The target is a bacterial heme NO-binding domain-containing protein: MKGAVFTELFDYVEDAHGPEFLQETIDAADLPTKGVYATTGTYPTSEMVSLVSVLSNSSGIAVPDLLRVFGEHLFGRFTVSYPALFEGCDDAFSFLASVENVIHMEVRKLYPDAELPTFETAVHTDTHLQLIYRSRRHMGDLCEGLIRGCLAHFEEEAVITRTTLEESPDSVIKFDIEKQPK

The starting binder is a nanobody, numbered sequentially along its chain: QVQLVESGGGLVQTGGSLRLSCAASGRTSIIHTMGWFRQAPGKEREFVSSIFMNIPRTFYANSVKGRFTISRDNAKNTVYLQMNSLKAEDTAVYYCAASDNLIWRPGYIAGFDYWGQGTQVTVSS

Predicted complex (target, then binder):
Amino acid sequence: MKGAVFTELFDYVEDAHGPEFLQETIDAADLPTKGVYATTGTYPTSEMVSLVSVLSNSSGIAVPDLLRVFGEHLFGRFTVSYPALFEGCDDAFSFLASVENVIHMEVRKLYPDAELPTFETAVHTDTHLQLIYRSRRHMGDLCEGLIRGCLAHFEEEAVITRTTLEESPDSVIKFDIEKQPK
Amino acid sequence: QVQLVESGGGLVQTGGSLRLSCAASGRTSIIHTMGWFRQAPGKEREFVSSIFMNIPRTFYANSVKGRFTISRDNAKNTVYLQMNSLKAEDTAVYYCAASDNLIWRPGYIAGFDYWGQGTQVTVSS
Repeated sequence: MKGAVFTELFDYVEDAHGPEFLQETIDAADLPTKGVYATTGTYPTSEMVSLVSVLSNSSGIAVPDLLRVFGEHLFGRFTVSYPALFEGCDDAFSFLASVENVIHMEVRKLYPDAELPTFETAVHTDTHLQLIYRSRRHMGDLCEGLIRGCLAHFEEEAVITRTTLEESPDSVIKFDIEKQPK
Repeated sequence: QVQLVESGGGLVQTGGSLRLSCAASGRTSIIHTMGWFRQAPGKEREFVSSIFMNIPRTFYANSVKGRFTISRDNAKNTVYLQMNSLKAEDTAVYYCAASDNLIWRPGYIAGFDYWGQGTQVTVSS
């Protein structure tokens, strides 16, 4: 997981609850990095799990809910940080269908050993997108949040249904995204 | 990007009830927390109540627990504050507030990004 994702989580927590609360969260997570991340560095997903678990314990909010809300925020950050990736995309379905072939290819050019989730587009109509998510990181809730953030960016409403296809060794999840005709 | 409009304020006698409404418009899908703050003349703005839009959690200031109830109608992008057993000390301008974050530490006012213009509540004996 990229250091930029950790720094975005820190900014999100600080904006919501202040710098003292952020420092308490970092301290309680007892991270190997001590909360020091280089934006371009690569770090274990287990440190993200530790941070979110501390937030879950302090708030009483379930880890899946925290990851979904963070994923929504993180997508909003991508639209500011990487506006060129959104050129030529007029809707959420076109953007999401391009992730594997466009966005992941650019990331692999910069980070050849990057361990990225894979996406397969199984259905793509005007009202229904079906994505097959596969990852060793088991971050399906974060992925759902990113999809919700994408829909919010394009000002589209849809129902997202998840079906777990495989839990081990990889997390394999089918996302059905259905929007009403407008 | 998000607009908040309060309604339902007014004059009421001690022991009476009022229901405040806050309608959100614009990019409401990014909103995760909505709530109410109040400010009496010469005092700092204080937390009253908040609710998560997509998680079944509510928060109350100690001074209003048992008397005030916050609720939501997501289809209308609206939150309500039912105020019962009103006291003179409840007299204030009531502000609707919203955040794109989950705010679980009540009273952290800096975490709220969007504000309404306020509605006056006056409790007389």

All structures and binding effects here, however plausible, are computed predictions rather than measurements.

## Step 1: Position 103

Does the binder substitution isoleucine 103 to glycine deserve priority? In CDR3, Ile103 rests against the target's Ala16.

No, predicted binding falls sharply, and no reliable pose emerges. Glycine probably both removes a nonpolar contact and loosens the loop.

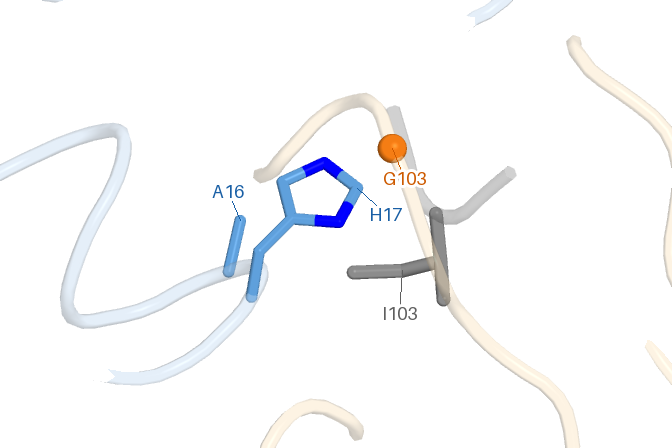
Isoleucine 103 to glycine near target Ala16 and His17, with the old side chain gray, the new residue orange and target residues blue. Throughout, dashed lines are the polar contacts of just the one model drawn; the description keeps to bonds found in a majority of the models.

## Step 2: Position 105

Is arginine 105 to alanine an improvement or a liability? This CDR3 arginine lies against target His17 and Phe21 and hydrogen-bonds to the His17 backbone.

It is a major predicted liability, leaving the binder's placement uncertain. Alanine is probably too short to cover the two rings.

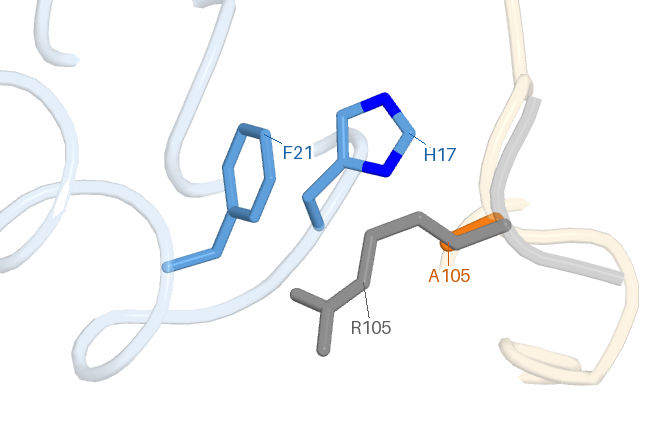
Arginine 105 to alanine beside target His17 and Phe21.

## Step 3: Position 111

How does a variant changing glycine 111 to isoleucine compare with the current lead? Gly111, in CDR3, only grazes target Asp15 and Ala16.

It is predicted to bind far more weakly, with no dependable pose. A branched side chain may not fit here, or the loop may need glycine's backbone freedom.

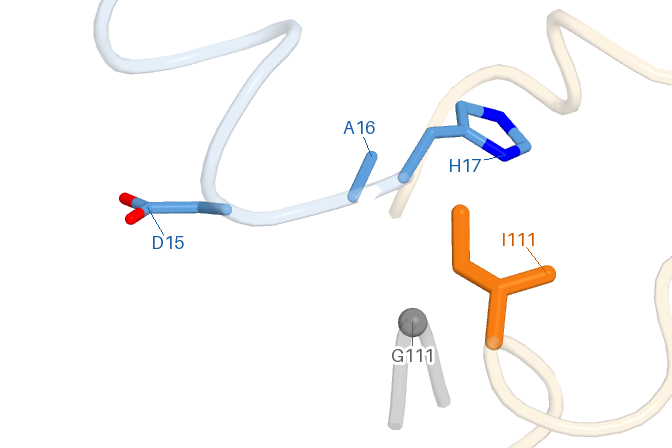
Glycine 111 to isoleucine near target Asp15, Ala16 and His17.

## Step 4: Positions 102 and 111

Does binding go up, down or stay flat after leucine 102 to glutamine plus glycine 111 to tyrosine? Leu102, in CDR3, touches target Ile61 and Val69, and its backbone hydrogen-bonds to His17. Gly111 skims the target.

Predicted binding goes steeply down, and no convincing complex forms. Glutamine brings a polar group to a greasy patch and tyrosine adds bulk at 111, so either could be responsible.

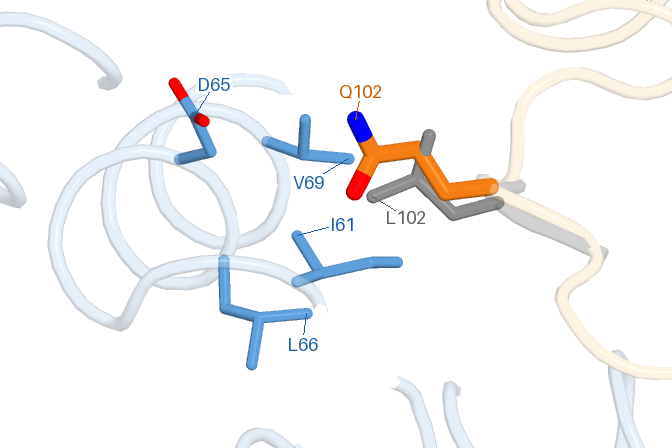
Leucine 102 to glutamine, laid onto the earlier design's pose, near target Ile61, Asp65, Leu66 and Val69.

## Step 5: Positions 27 and 104

Does arginine 27 to leucine with tryptophan 104 to tyrosine reduce affinity? Arg27, in CDR1, hydrogen-bonds to the backbone of target Ala152. Trp104, in CDR3, nestles among target His17, Phe21, Leu55, Ser59 and Ile61.

Yes, predicted affinity drops greatly, and the pose becomes unreliable. A smaller, more polar ring may fill Trp104's site poorly, though losing Arg27 could also contribute.

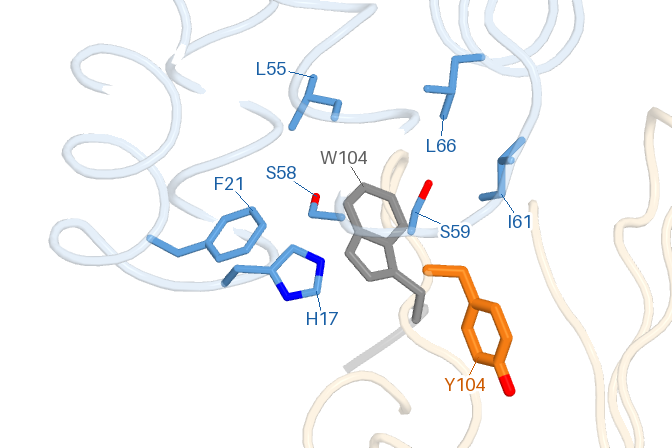
Tryptophan 104 to tyrosine amid target His17, Phe21, Leu55, Ser59 and Ile61.

## Step 6: Position 100

Would aspartate 100 to glutamine hurt binding? Asp100, in CDR3, hydrogen-bonds to target Tyr12 through its own backbone.

No real effect is predicted. Gln100 makes no lasting contact, binder Asn101 loses its bond to target Tyr12, and binder Leu102 leaves target Ile61. The charge at 100 seems dispensable, and the current lead stays.

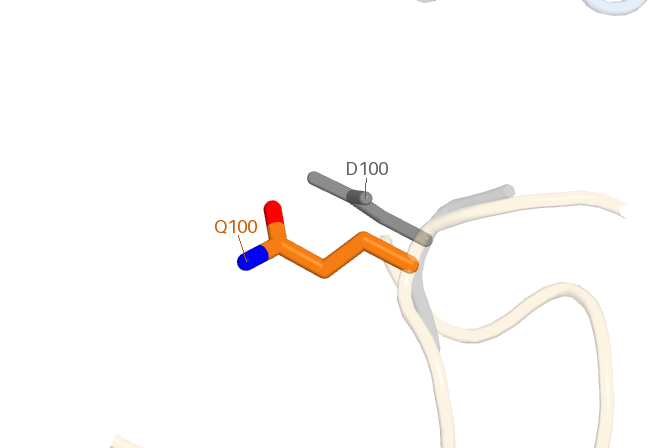
Aspartate 100 to glutamine, with no target residue near enough to draw.

## Step 7: Positions 29 and 105

Should serine 29 to histidine with arginine 105 to asparagine be prioritized? Ser29, in CDR1, brushes target Glu72 and Ala152, while Arg105 covers target His17 and Phe21.

No, predicted binding falls. His29 settles against Ala152, but Asn105 scarcely reaches His17, and binder Asn101 loses its bond to target Tyr12. Lost coverage at 105 is a plausible cause, though not isolated here.

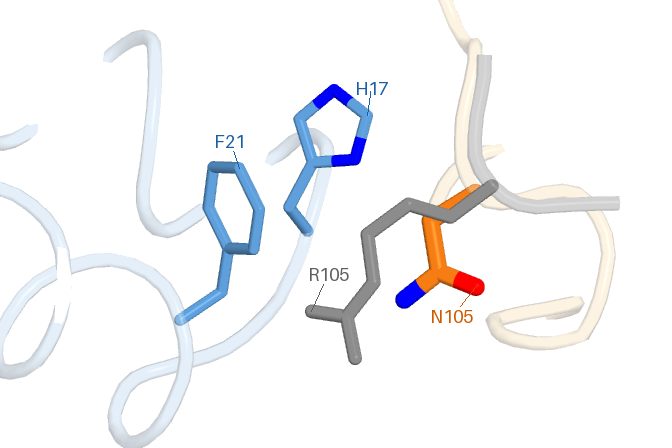
Arginine 105 to asparagine beside target His17 and Phe21.

## Step 8: Positions 105 and 108

Is arginine 105 to tyrosine with tyrosine 108 to threonine helpful or harmful? Arg105 meets target His17 and Phe21. Tyr108, in CDR3, spans target Ala16, His17 and Gly18, hydrogen-bonding to the Gly18 backbone.

The pair is predicted to be very harmful, yielding no trustworthy pose. Changing both residues around His17 may disrupt too much packing at once.

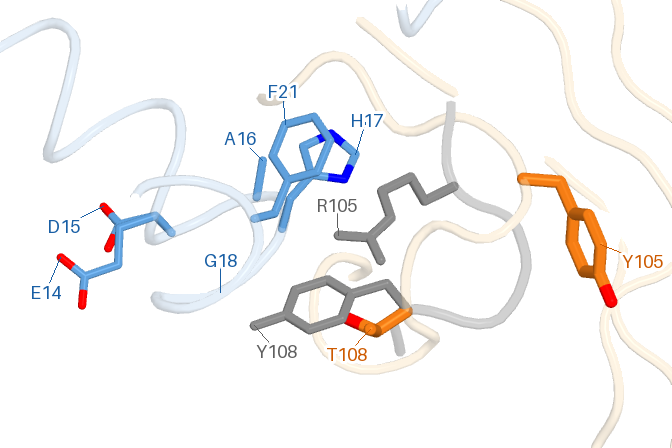
Arginine 105 to tyrosine and tyrosine 108 to threonine near target Ala16, His17, Gly18 and Phe21.

## Step 9: Position 101

How does the asparagine 101 to tyrosine variant bind relative to the current lead? Asn101, in CDR3, touches target Tyr12 and Ala16 and hydrogen-bonds to Tyr12.

It is predicted to bind more tightly and becomes the current lead. Tyr101 lies across Tyr12, Asp15 and Ala16 and hydrogen-bonds to Asp15 instead. Broader coverage of this helix probably outweighs binder Leu102 losing touch with target Ile61.

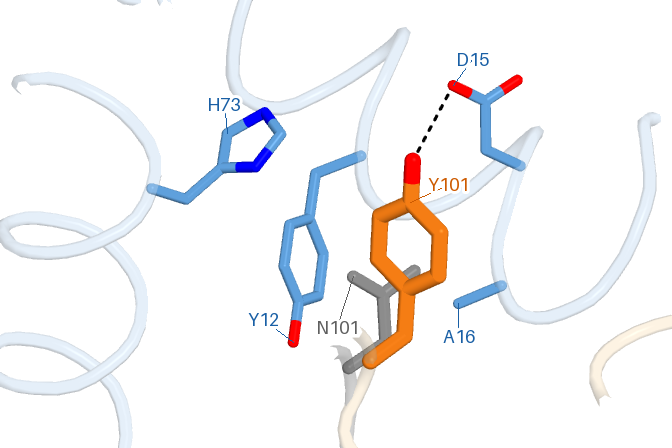
Asparagine 101 to tyrosine near target Tyr12, Asp15, Ala16 and His73.

## Step 10: Positions 57 and 108

Is binding up, down or flat after arginine 57 to lysine plus tyrosine 108 to leucine? Arg57, in CDR2, hydrogen-bonds to the backbone of target Ser59. Tyr108 touches target Ala16 and His17 and bonds to the Gly18 backbone.

The prediction is flat, so neither is kept. Lys57 rests on target Gly60, Leu108 retains only His17, and binder Trp104 gains a hydrogen bond to target Ser58. The two lost bonds appear replaceable.

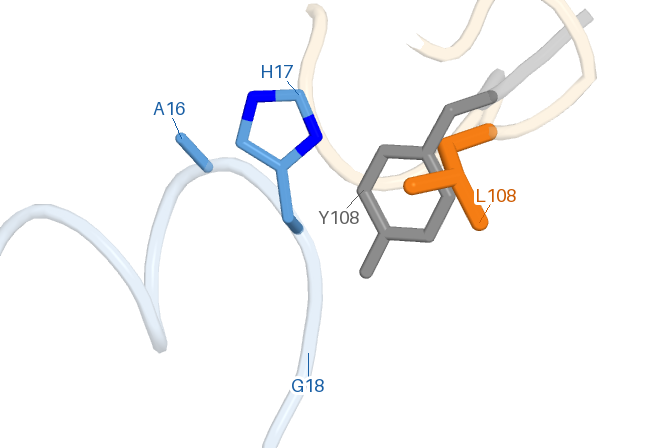
Tyrosine 108 to leucine near target Ala16, His17 and Gly18.

## Step 11: Position 101

Does tyrosine 101 to phenylalanine lower affinity? Tyr101 covers target Tyr12, Asp15 and Ala16 and hydrogen-bonds to Asp15.

No, predicted affinity holds steady, and tyrosine stays. Phe101 loses the bond but keeps the packing and also reaches target His73. The ring, more than the hydroxyl, probably explains the gain over asparagine.

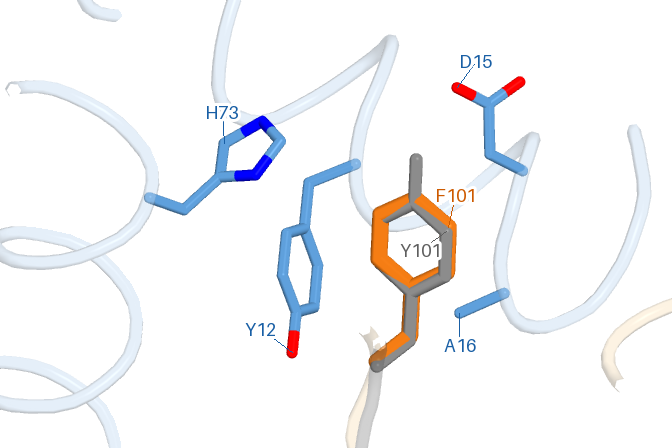
Tyrosine 101 to phenylalanine near target Tyr12, Asp15, Ala16 and His73.

## Step 12: Positions 54 and 57

Would asparagine 54 to arginine with arginine 57 to lysine hurt binding? In CDR2, Asn54 has no stable target contact, while Arg57 bonds to the backbone of target Ser59.

No, the pair is predicted to help, and both enter the current lead. Arg54 forms a salt bridge with target Glu72, and Lys57 leans on target Ile61. Opposite charges suit each other, but neither substitution is tested alone.

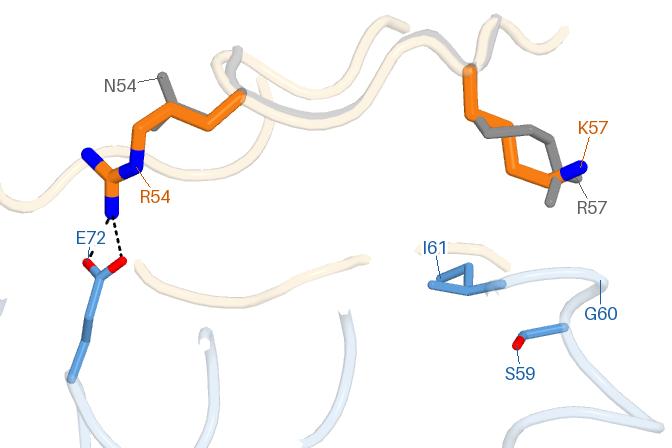
Asparagine 54 to arginine and arginine 57 to lysine near target Ser59, Gly60, Ile61 and Glu72.

## Step 13: Positions 54 and 57

Is arginine 54 to asparagine with lysine 57 to glycine worth prioritizing? These residues currently engage target Glu72 and Ile61, respectively.

Not particularly, since predicted binding is about unchanged, and the current lead stands. Both positions lose their contacts, while binder Ile55 gains one with target Val69. The salt bridge thus seems optional, and may not explain the previous gain.

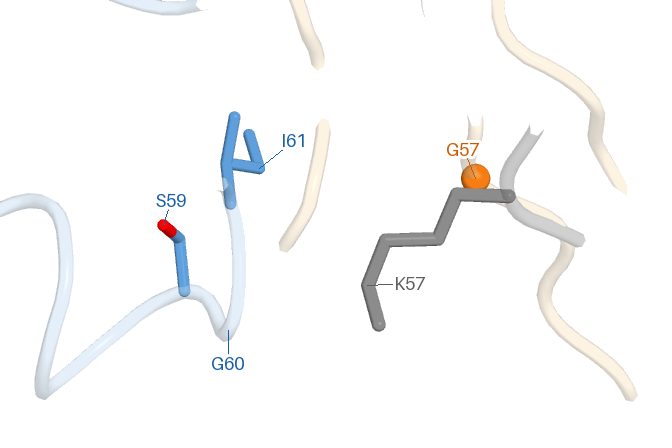
Lysine 57 to glycine near target Ser59, Gly60 and Ile61.

## Step 14: Position 105

Is arginine 105 to tyrosine, on its own, an asset or a liability? Arg105 still covers target His17 and Phe21 and bonds to the His17 backbone.

It is a predicted liability. Tyr105 touches both rings and bonds to His17 through its own backbone. Binder Ile103 gains contact with His17, and binder Tyr108 trades its bond to target Gly18 for packing. These shifts do not clearly explain the decline, though a rigid ring may fit less well than a flexible chain.

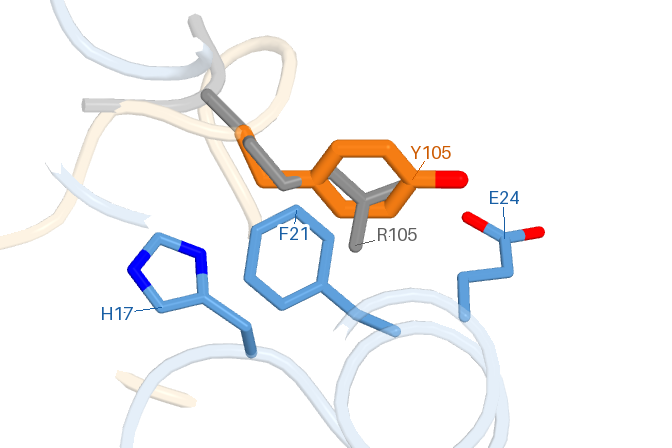
Arginine 105 to tyrosine near target His17, Phe21 and Glu24.

## Step 15: Positions 102 and 108

How does leucine 102 to phenylalanine with tyrosine 108 to methionine compare with the current lead? Leu102 touches target Val69, and its backbone bonds to target Tyr12 and His17. Tyr108 contacts target Ala16, His17 and Gly18.

Predicted binding is much weaker, with no settled pose. Since leucine was tolerated at 108 in step 10, crowding by Phe102 is the likelier, though unproven, cause.

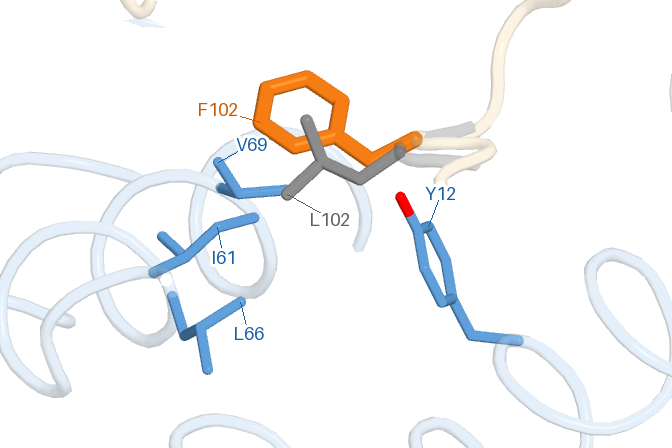
Leucine 102 to phenylalanine near target Tyr12, Ile61, Leu66 and Val69.

## Step 16: Positions 100 and 112

Does binding rise, fall or stay flat after aspartate 100 to glutamate plus phenylalanine 112 to tryptophan? Neither CDR3 residue consistently touches the target in the current lead.

Predicted binding rises, and both are carried forward. Neither new residue makes a steady contact. Binder Tyr108 swaps its bond to target Gly18 for packing, binder Arg105 loses its bond to target His17, and binder Ile55 slips from target Asp65. The contacts do not explain the gain, which might reflect better support for the loop.

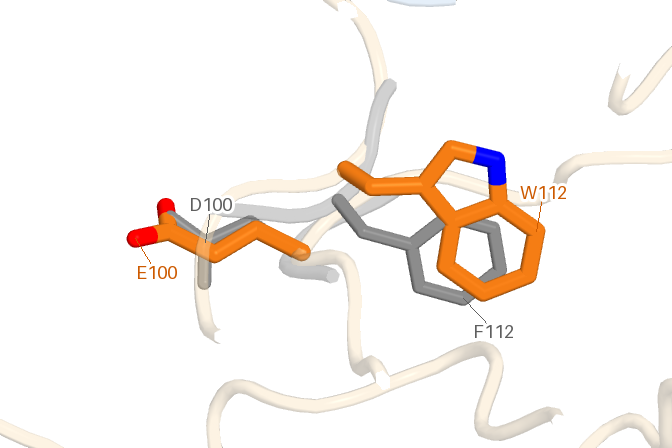
Aspartate 100 to glutamate and phenylalanine 112 to tryptophan, with no target residue near enough to draw.

## Step 17: Positions 52 and 55

Does phenylalanine 52 to tryptophan with isoleucine 55 to methionine reduce affinity? In CDR2, Phe52 rests on target Ile61, while Ile55 lightly brushes target Ile61, Asp65 and Val69.

Yes, predicted affinity decreases. Trp52 keeps Ile61, Met55 merely grazes Val69, and binder Leu102 loses its backbone bond to target His17. The new side chains may nudge CDR3 out of place.

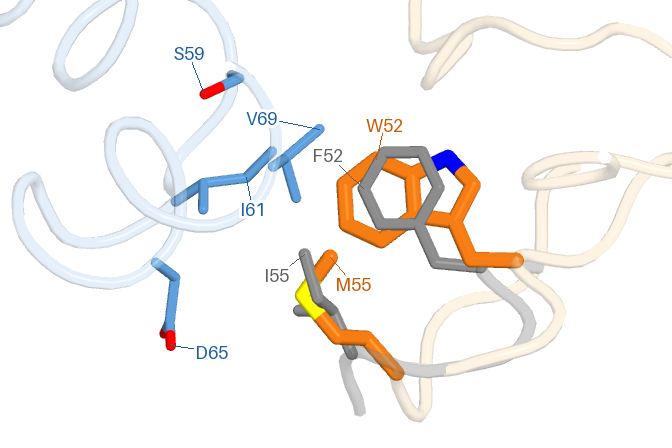
Phenylalanine 52 to tryptophan and isoleucine 55 to methionine near target Ser59, Ile61, Asp65 and Val69.

## Step 18: Positions 32 and 105

Would histidine 32 to tryptophan with arginine 105 to leucine weaken binding? His32, in CDR1, touches target Val69, and Arg105 lies against target His17 and Phe21.

No real change is expected, so neither is adopted. Trp32 reaches Val69 and Glu72, Leu105 keeps both ring contacts, and binder Trp104 adds packing against target Ser58. Nonpolar contact may matter more than charge at 105, although Trp32 could be masking a loss.

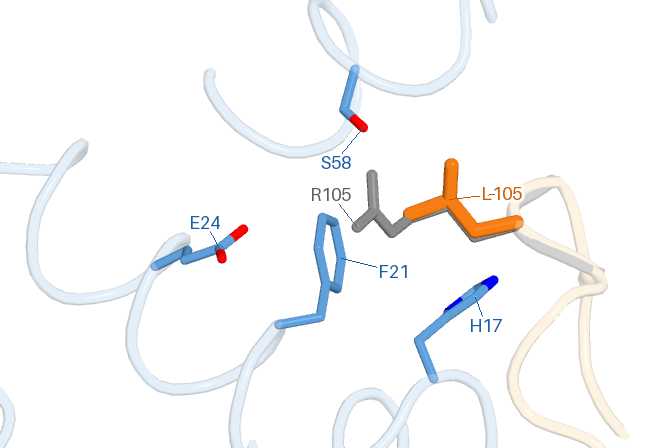
Arginine 105 to leucine near target His17, Phe21, Glu24 and Ser58.

## What the predictions favor

The best design comes from step 16: QVQLVESGGGLVQTGGSLRLSCAASGRTSIIHTMGWFRQAPGKEREFVSSIFMRIPKTFYANSVKGRFTISRDNAKNTVYLQMNSLKAEDTAVYYCAASEYLIWRPGYIAGWDYWGQGTQVTVSS

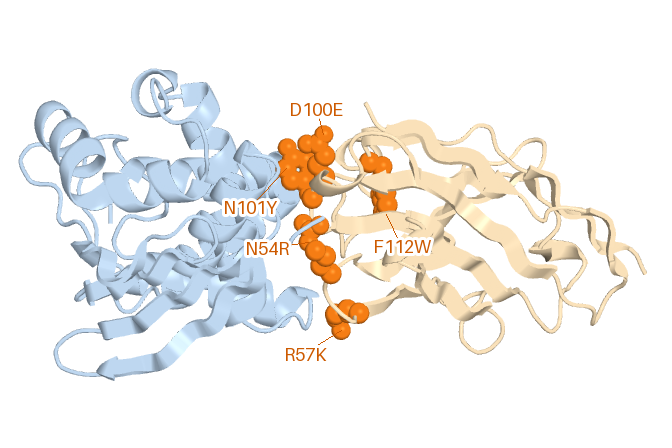
The whole final complex, with the target pale blue, the binder pale orange and side chains that differ from the start as orange spheres.

It carries Arg54, Lys57, Glu100, Tyr101 and Trp112, and is predicted to bind far better than the start, through a confidently modelled interface.

CDR3 carries most of that interface. The predictions favor an aromatic ring at binder position 101, over target Tyr12, Asp15 and Ala16, and isoleucine at 103, against target Ala16 and His17. At 105, arginine or possibly leucine suits target His17 and Phe21, while tyrosine or possibly leucine serves at 108. Binder Leu102, on target Val69, and Trp104, among target His17, Phe21, Leu55 and Ser59, are best retained, though both were changed only in pairs.

Around the edge, binder Phe52 covers target Ile61 and binder His32 covers target Val69. The pairs at 54 and 57 and at 100 and 112 are favored, without either member earning separate credit.

The predictions argue against glycine at 103, short side chains or tyrosine at 105, bulk at 111, and tryptophan at 52 combined with methionine at 55. Overall, this target appears to reward well-fitted packing more than any single side-chain hydrogen bond or salt bridge.